A Nanobody Against a Bacterial STAS/SEC14 Domain

A tyrosine near the start of the chain marked one end of today's site, a stretch of strand and a neighboring helix on a bacterial STAS/SEC14 domain-containing protein. Every structure and binding effect here was computed, and none has been checked by experiment.

Our target was this sequence: MSYTIAISENGQYIICRVIGSMTVEIGQEFAKEMDSISRANNIKRFLTDVREAPNISSIYQNYEYAYKDMIDLKLQRDIRSAILADTADATHNFLETVARNAGYDVRVFHDESAAIAWLNEEM

The starting nanobody was this one: EVQLQASGGGLVQAGGSLRLSCAASGRTFSIGNVAWFRQAPGKEREFVTAIRWHSDSTSYTDSVKGRFTISRDNAKNTVYLEMNSLKPEDTAVYYCATSRIISRSREREEEYYDYWGQGTQVTVSS

Here is the predicted structure of the unmutated complex.
Amino acid sequence: MSYTIAISENGQYIICRVIGSMTVEIGQEFAKEMDSISRANNIKRFLTDVREAPNISSIYQNYEYAYKDMIDLKLQRDIRSAILADTADATHNFLETVARNAGYDVRVFHDESAAIAWLNEEM
Amino acid sequence: EVQLQASGGGLVQAGGSLRLSCAASGRTFSIGNVAWFRQAPGKEREFVTAIRWHSDSTSYTDSVKGRFTISRDNAKNTVYLEMNSLKPEDTAVYYCATSRIISRSREREEEYYDYWGQGTQVTVSS
Repeated sequence: MSYTIAISENGQYIICRVIGSMTVEIGQEFAKEMDSISRANNIKRFLTDVREAPNISSIYQNYEYAYKDMIDLKLQRDIRSAILADTADATHNFLETVARNAGYDVRVFHDESAAIAWLNEEM
Repeated sequence: EVQLQASGGGLVQAGGSLRLSCAASGRTFSIGNVAWFRQAPGKEREFVTAIRWHSDSTSYTDSVKGRFTISRDNAKNTVYLEMNSLKPEDTAVYYCATSRIISRSREREEEYYDYWGQGTQVTVSS
């Protein structure tokens, strides 16, 4: 399991690329780092590329992440967050649903250009 | 873009302690991983320890685990290396380095780091 985090070439969004099975524990780790970079650079748009990282956490773990862990980590709520998943991968859809219900602007995409276009829209 | 100033080296007896500092200036918001490397006379530069600036996650080479501690002070844009129970084998020039990209898998690789400080000499006498 590994990930990298960088600011995009145009400076408009933060990119996290994940390889290996995605768990809520790993998600907490890079979410904290992305939030810190976001605050330091005033960047409010995230792309999380999980095309090689299916979500193996339970339904309960994903629910707890959205309603407890994100709050405990004090993650910013004004972030536009795109999750880029493989076309056949539906394992991130439940997290999208519960995070949106918890008040976070999270969307799953299967096309990188569409995700980037959405991130570049005026907020 | 980032400039690093390493300091705190010196001569110390075996079993003693030193604290190295690596102060960052310039575009400090771009600092990803910060690492210490060392180069003993006649040897290749080797990884010692790293910290991810934005999470405080740390890693250590096996020979220094339990003796060395890396930490950071955000207000001062500074990373510290506290070295305890020093051995003659720890004698080296110590370099700090940083990258613009956070990576768990590449933090031990010399080539991963974009910006390097000048070295500070640590000499441990027996």

Numbering ran sequentially along each chain, without an antibody scheme. Each mutant was built on, and compared with, the best so far, which I'll call the working design.

We began in the binder's CDR3 with Arg104 to Pro, which was predicted to improve binding. The starting nanobody had no reliable placement, whereas Pro104 rested against the target's Tyr3. Proline stiffens a loop and offers an aromatic ring a compact nonpolar surface, and either may have helped. This became the working design.

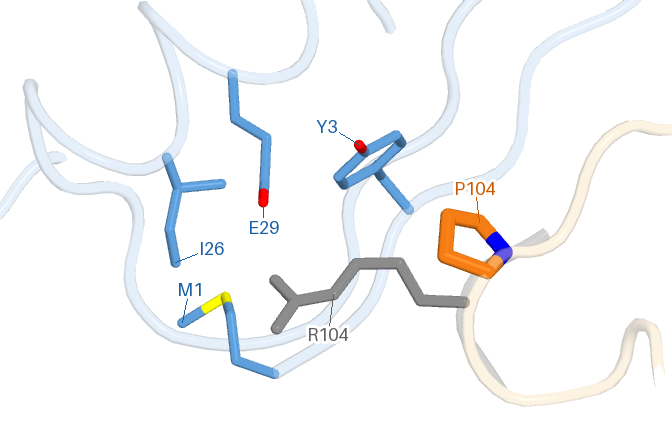
Arg104 to Pro near target Tyr3, with the old side chain gray, the new one orange and target residues blue. Throughout, dashed lines are the polar contacts of just the one model drawn; the text follows the consensus of the predictions, so the two can differ.

His54 to Tyr, in CDR2, left predicted binding about the same. Histidine lay against Ile37 of the target helix, and the larger ring also reached Ala40, without evident benefit. Histidine stayed.

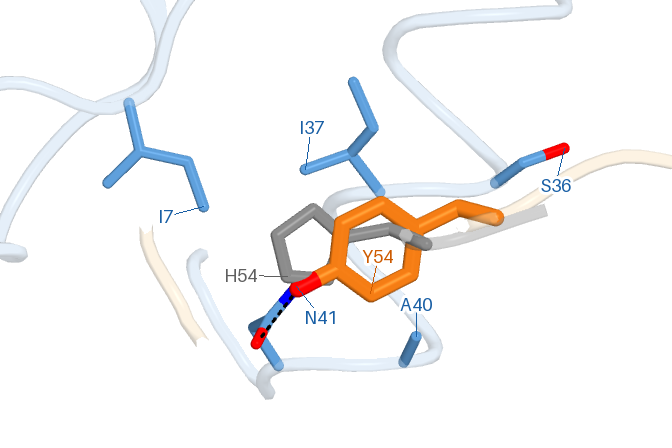
His54 to Tyr beside target Ile37, Ala40 and Asn41.

Ser105 to Ala, in CDR3, made no real difference to predicted stability. Either residue only grazed the target's Ser2, so the hydroxyl seemed dispensable. The binder's His54 also slipped off Ile37, and we kept serine.

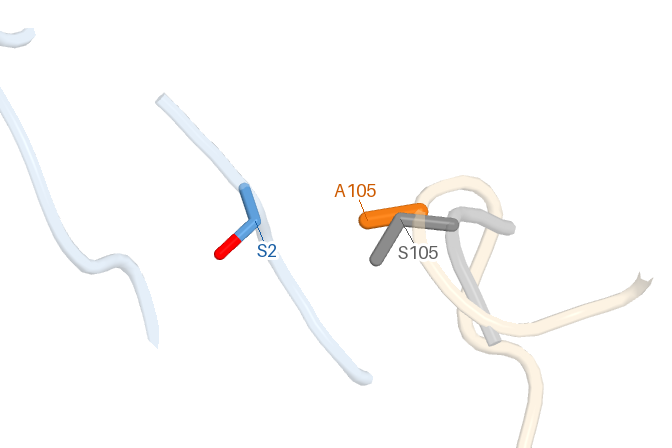
Ser105 to Ala beside target Ser2.

Pro104 to Gly was predicted to destabilize the complex severely. The contact with the target's Tyr3 gave way to an uncertain pose, plausibly because glycine supplies neither a packing surface nor rigidity.

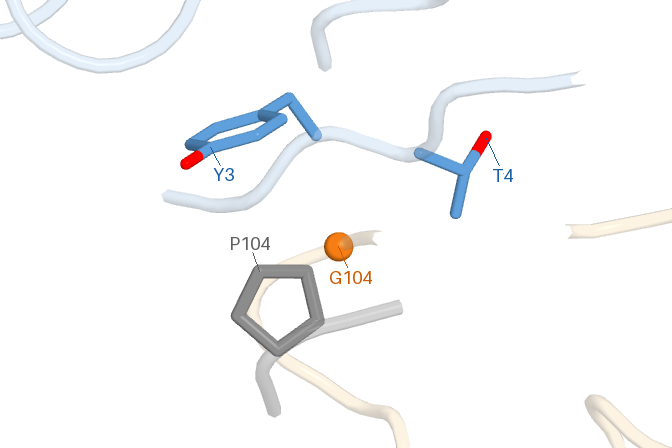
Pro104 to Gly near target Tyr3 and Thr4.

Next door, Ser103 to Pro was predicted to impair binding greatly. Serine had merely brushed the target's Tyr3 and Thr4, yet the mutant could not be placed reliably. Proline removes a backbone NH and restricts the chain, perhaps awkwardly so near the target strand.

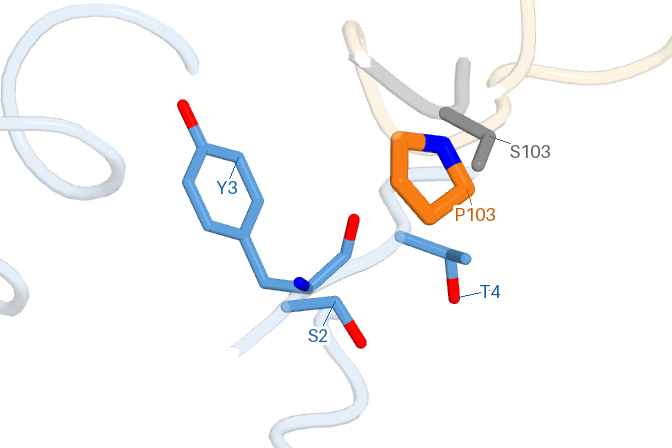
Ser103 to Pro, overlaid on the earlier pose, near target Tyr3 and Thr4.

Ile101 to Pro together with Pro104 to Ile, both in CDR3, was predicted to destabilize the complex sharply. The original residues had covered the target's Thr4 and Tyr3, respectively, and no convincing pose survived. The composition was unchanged, so placement evidently mattered, though neither mutation could be blamed individually.

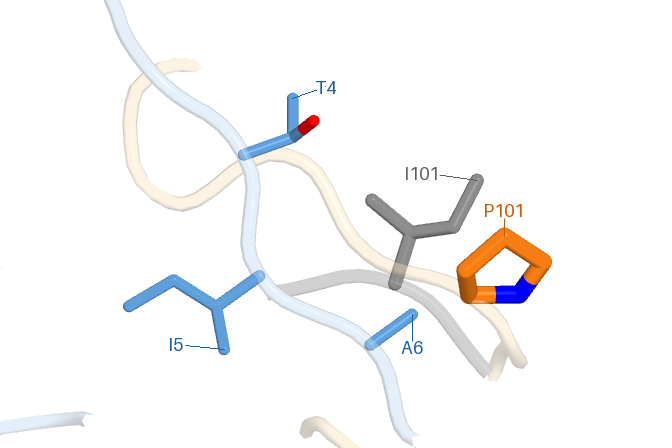
Ile101 to Pro, overlaid on the earlier pose, near target Thr4, Ile5 and Ala6.

Combining His54 to Glu with Ile102 to Gln was predicted to impair binding heavily. His54 had leaned on the target's Ile37, while Ile102, in CDR3, had packed against Ile5 and Glu33 and hydrogen bonded to Ile5, backbone to backbone. The mutant's pose was uncertain. More polar side chains may have suited those isoleucines poorly, but the two effects were inseparable. We kept none of these substitutions.

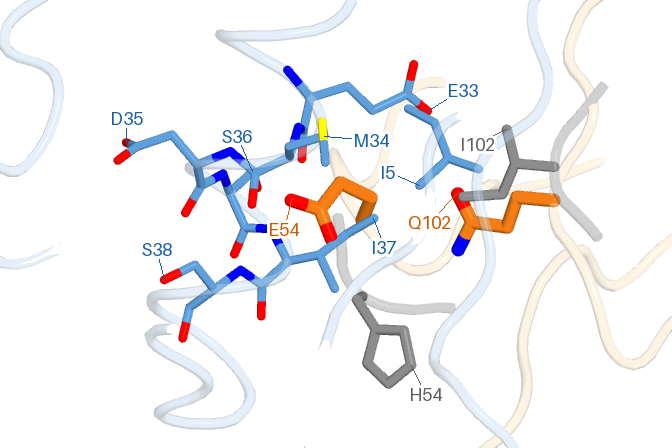
His54 to Glu and Ile102 to Gln, overlaid on the earlier pose, near target Ile5, Glu33 and Ile37.

Ser105 to Asp was predicted to stabilize the complex. A glancing touch on the target's Ser2 became firmer packing. Since alanine had changed little, the carboxylate's extra reach or its charge near the target's amino terminus may have helped. Asp105 joined the working design.

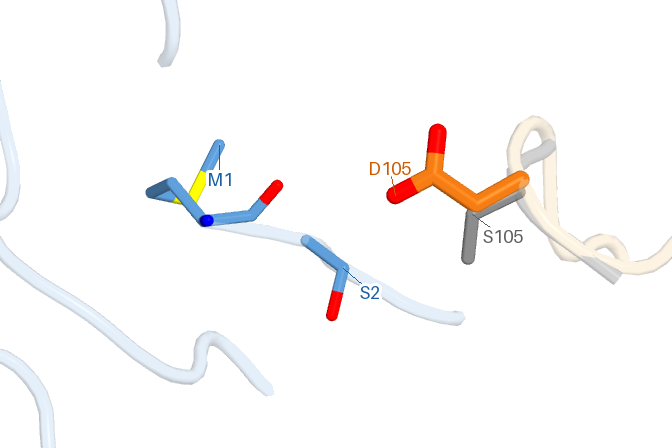
Ser105 to Asp beside target Met1 and Ser2.

With Arg52 to Val, in CDR2, binding was predicted to suffer. Arginine had formed a salt bridge with the target's Glu33, which short, uncharged valine scarcely reached. New packing between the binder's Ile102 and the target's Ile37 apparently could not compensate, so arginine remained.

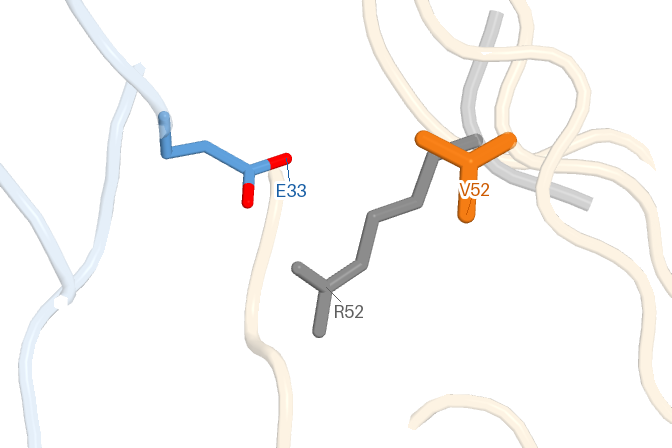
Arg52 to Val beside target Glu33.

His54 to Leu was predicted to destabilize the complex markedly. By now histidine both packed against the target's Ile37 and Ala40 and hydrogen bonded to Asn41, but with leucine the pose became unreliable. Given that tyrosine had been tolerated, this spot seemed to favor a flat ring with a polar group over hydrophobicity alone.

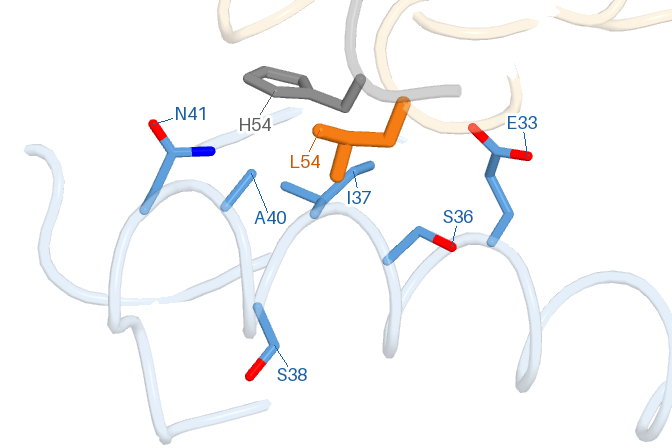
His54 to Leu, overlaid on the earlier pose, near target Ile37, Ala40 and Asn41.

In CDR1, Ser30 to Asp was predicted to impair binding. Serine had made no lasting contact, and aspartate just skimmed the target's Asn41. Elsewhere, the binder's Ile31 gained packing on Ile5, and its Asp105 a hydrogen bond to Ser2. These contacts did not explain the setback, and serine stayed.

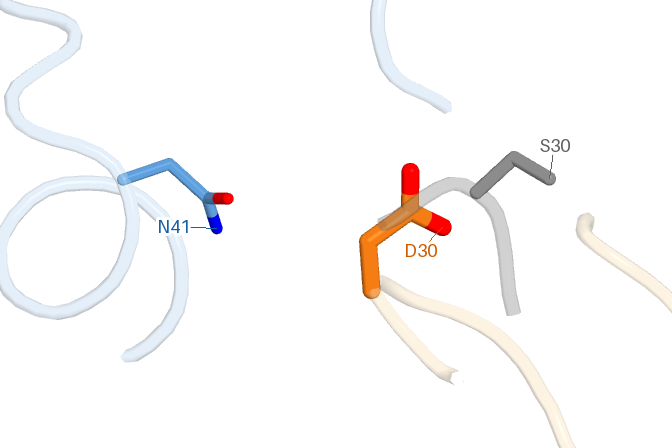
Ser30 to Asp near target Asn41, with the old binder overlaid on the new pose.

Pro104 to Gly, now with Asp105 present, was again predicted to destabilize the complex severely. Where proline had met the target's Tyr3, glycine held no steady contact. The neighboring aspartate evidently could not stand in for proline.

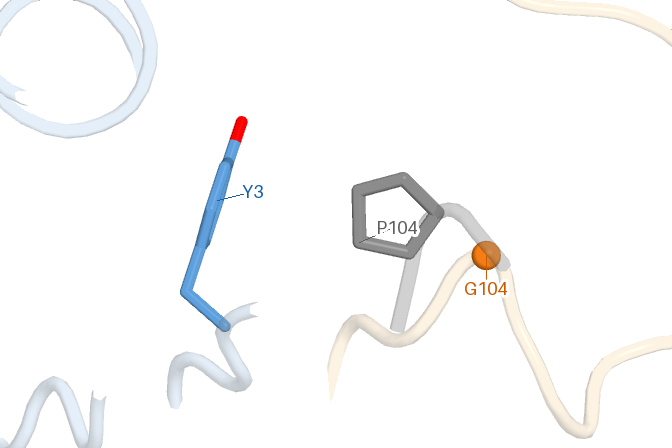
Pro104 to Gly beside target Tyr3.

For His54 to Phe with Pro104 to Lys, the prediction was greatly impaired binding. The old contacts with the target's Ile37, Ala40, Asn41 and Tyr3 gave way to an uncertain pose. Phenylalanine cannot match histidine's hydrogen bond, and lysine is flexible and charged like the original arginine. Either could have been responsible, and we kept neither.

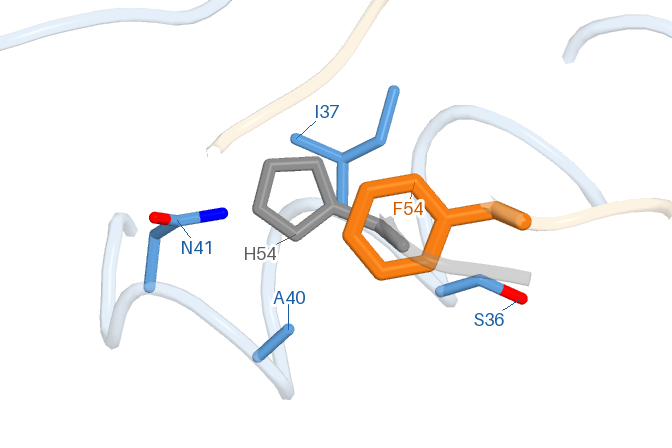
His54 to Phe beside target Ile37, Ala40 and Asn41.

Gly32 to Leu, in CDR1, was predicted to stabilize the complex substantially. Glycine had made no persistent contact, whereas leucine touched both Ala6 on the target strand and Ile37 on the helix. It probably filled a vacant hydrophobic space between them. We carried Leu32 forward.

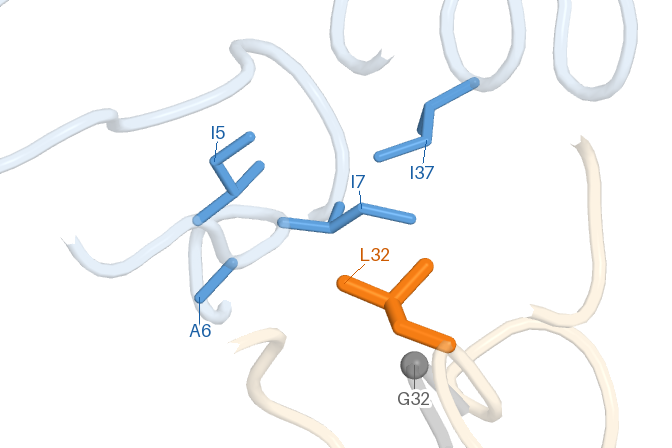
Gly32 to Leu among target Ile5, Ala6, Ile7 and Ile37.

On this background, His54 to Tyr had essentially no predicted effect on binding. Both rings packed against the target's Ser36, Ile37 and Ala40 and hydrogen bonded to Asn41. Tyrosine added packing on Asn41, and the binder's Ile102 settled against Ile5, but the rings seemed interchangeable. The working design stood.

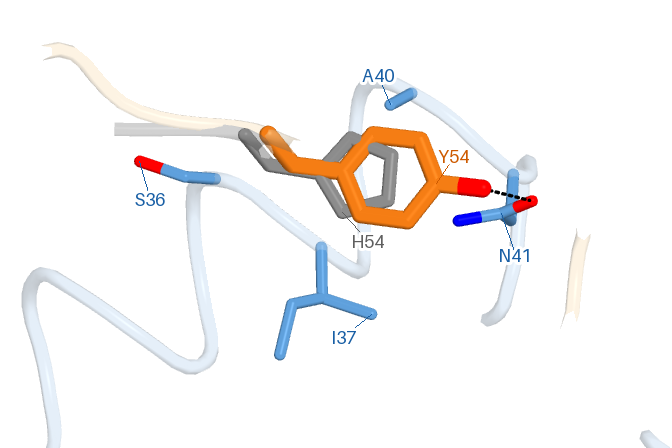
His54 to Tyr beside target Ser36, Ile37, Ala40 and Asn41.

His54 to Tyr paired with Ser57 to Pro, also in CDR2, was predicted to improve binding. Tyrosine kept the hydrogen bond to the target's Asn41 and packed against it, Ile37 and Ala40, though not Ser36. The binder's Arg27, in CDR1, gained a hydrogen bond to the backbone of the target's Glu9. Neither serine nor proline at 57 touched the target steadily. Because tyrosine alone had been neutral, proline presumably helped indirectly, perhaps by stiffening CDR2, although it was never tried without tyrosine. Both were kept.

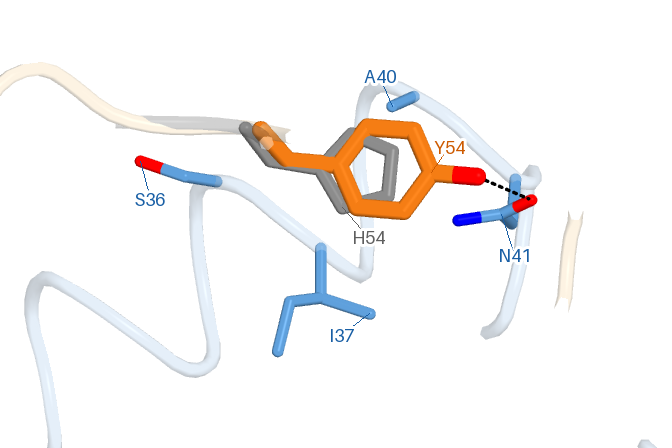
His54 to Tyr, from the double mutant, beside target Ser36, Ile37, Ala40 and Asn41.

That mutant was the best overall, carrying Leu32, Tyr54, Pro57, Pro104 and Asp105. It had a confidently modeled interface and was predicted to bind far better than the start.

Its sequence was: EVQLQASGGGLVQAGGSLRLSCAASGRTFSILNVAWFRQAPGKEREFVTAIRWYSDPTSYTDSVKGRFTISRDNAKNTVYLEMNSLKPEDTAVYYCATSRIISPDREREEEYYDYWGQGTQVTVSS

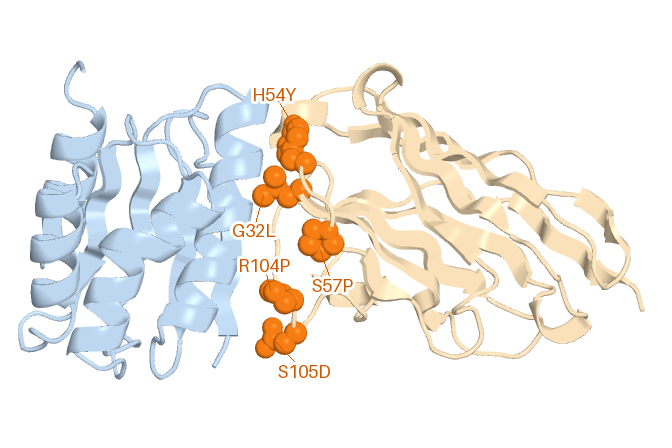
The final complex, with the target pale blue, the binder pale orange and the changed side chains as orange spheres.

So what did this target want? Along its strand, the predictions favored the binder's Pro104 against Tyr3 and Asp105 near Ser2, with Ile101 on Thr4 and Ile102 pairing its backbone with Ile5. Between strand and helix, they favored a hydrophobic side chain, Leu32, reaching Ala6, Ile7 and Ile37. On the helix, they favored histidine or tyrosine at binder position 54, able to pack on Ile37 and Ala40 while hydrogen bonding to Asn41, with Pro57 accompanying the tyrosine.

The target's glutamates took polar partners: Glu33 a salt bridge from Arg52 and a hydrogen bond from Ser55, and Glu9 a salt bridge from Arg100 and a hydrogen bond to its backbone from Arg27. Of these, only Arg52 was probed by mutation. In the binder, the predictions argued against giving up that arginine or Pro104, and against leucine at 54, proline at 103 and aspartate at 30.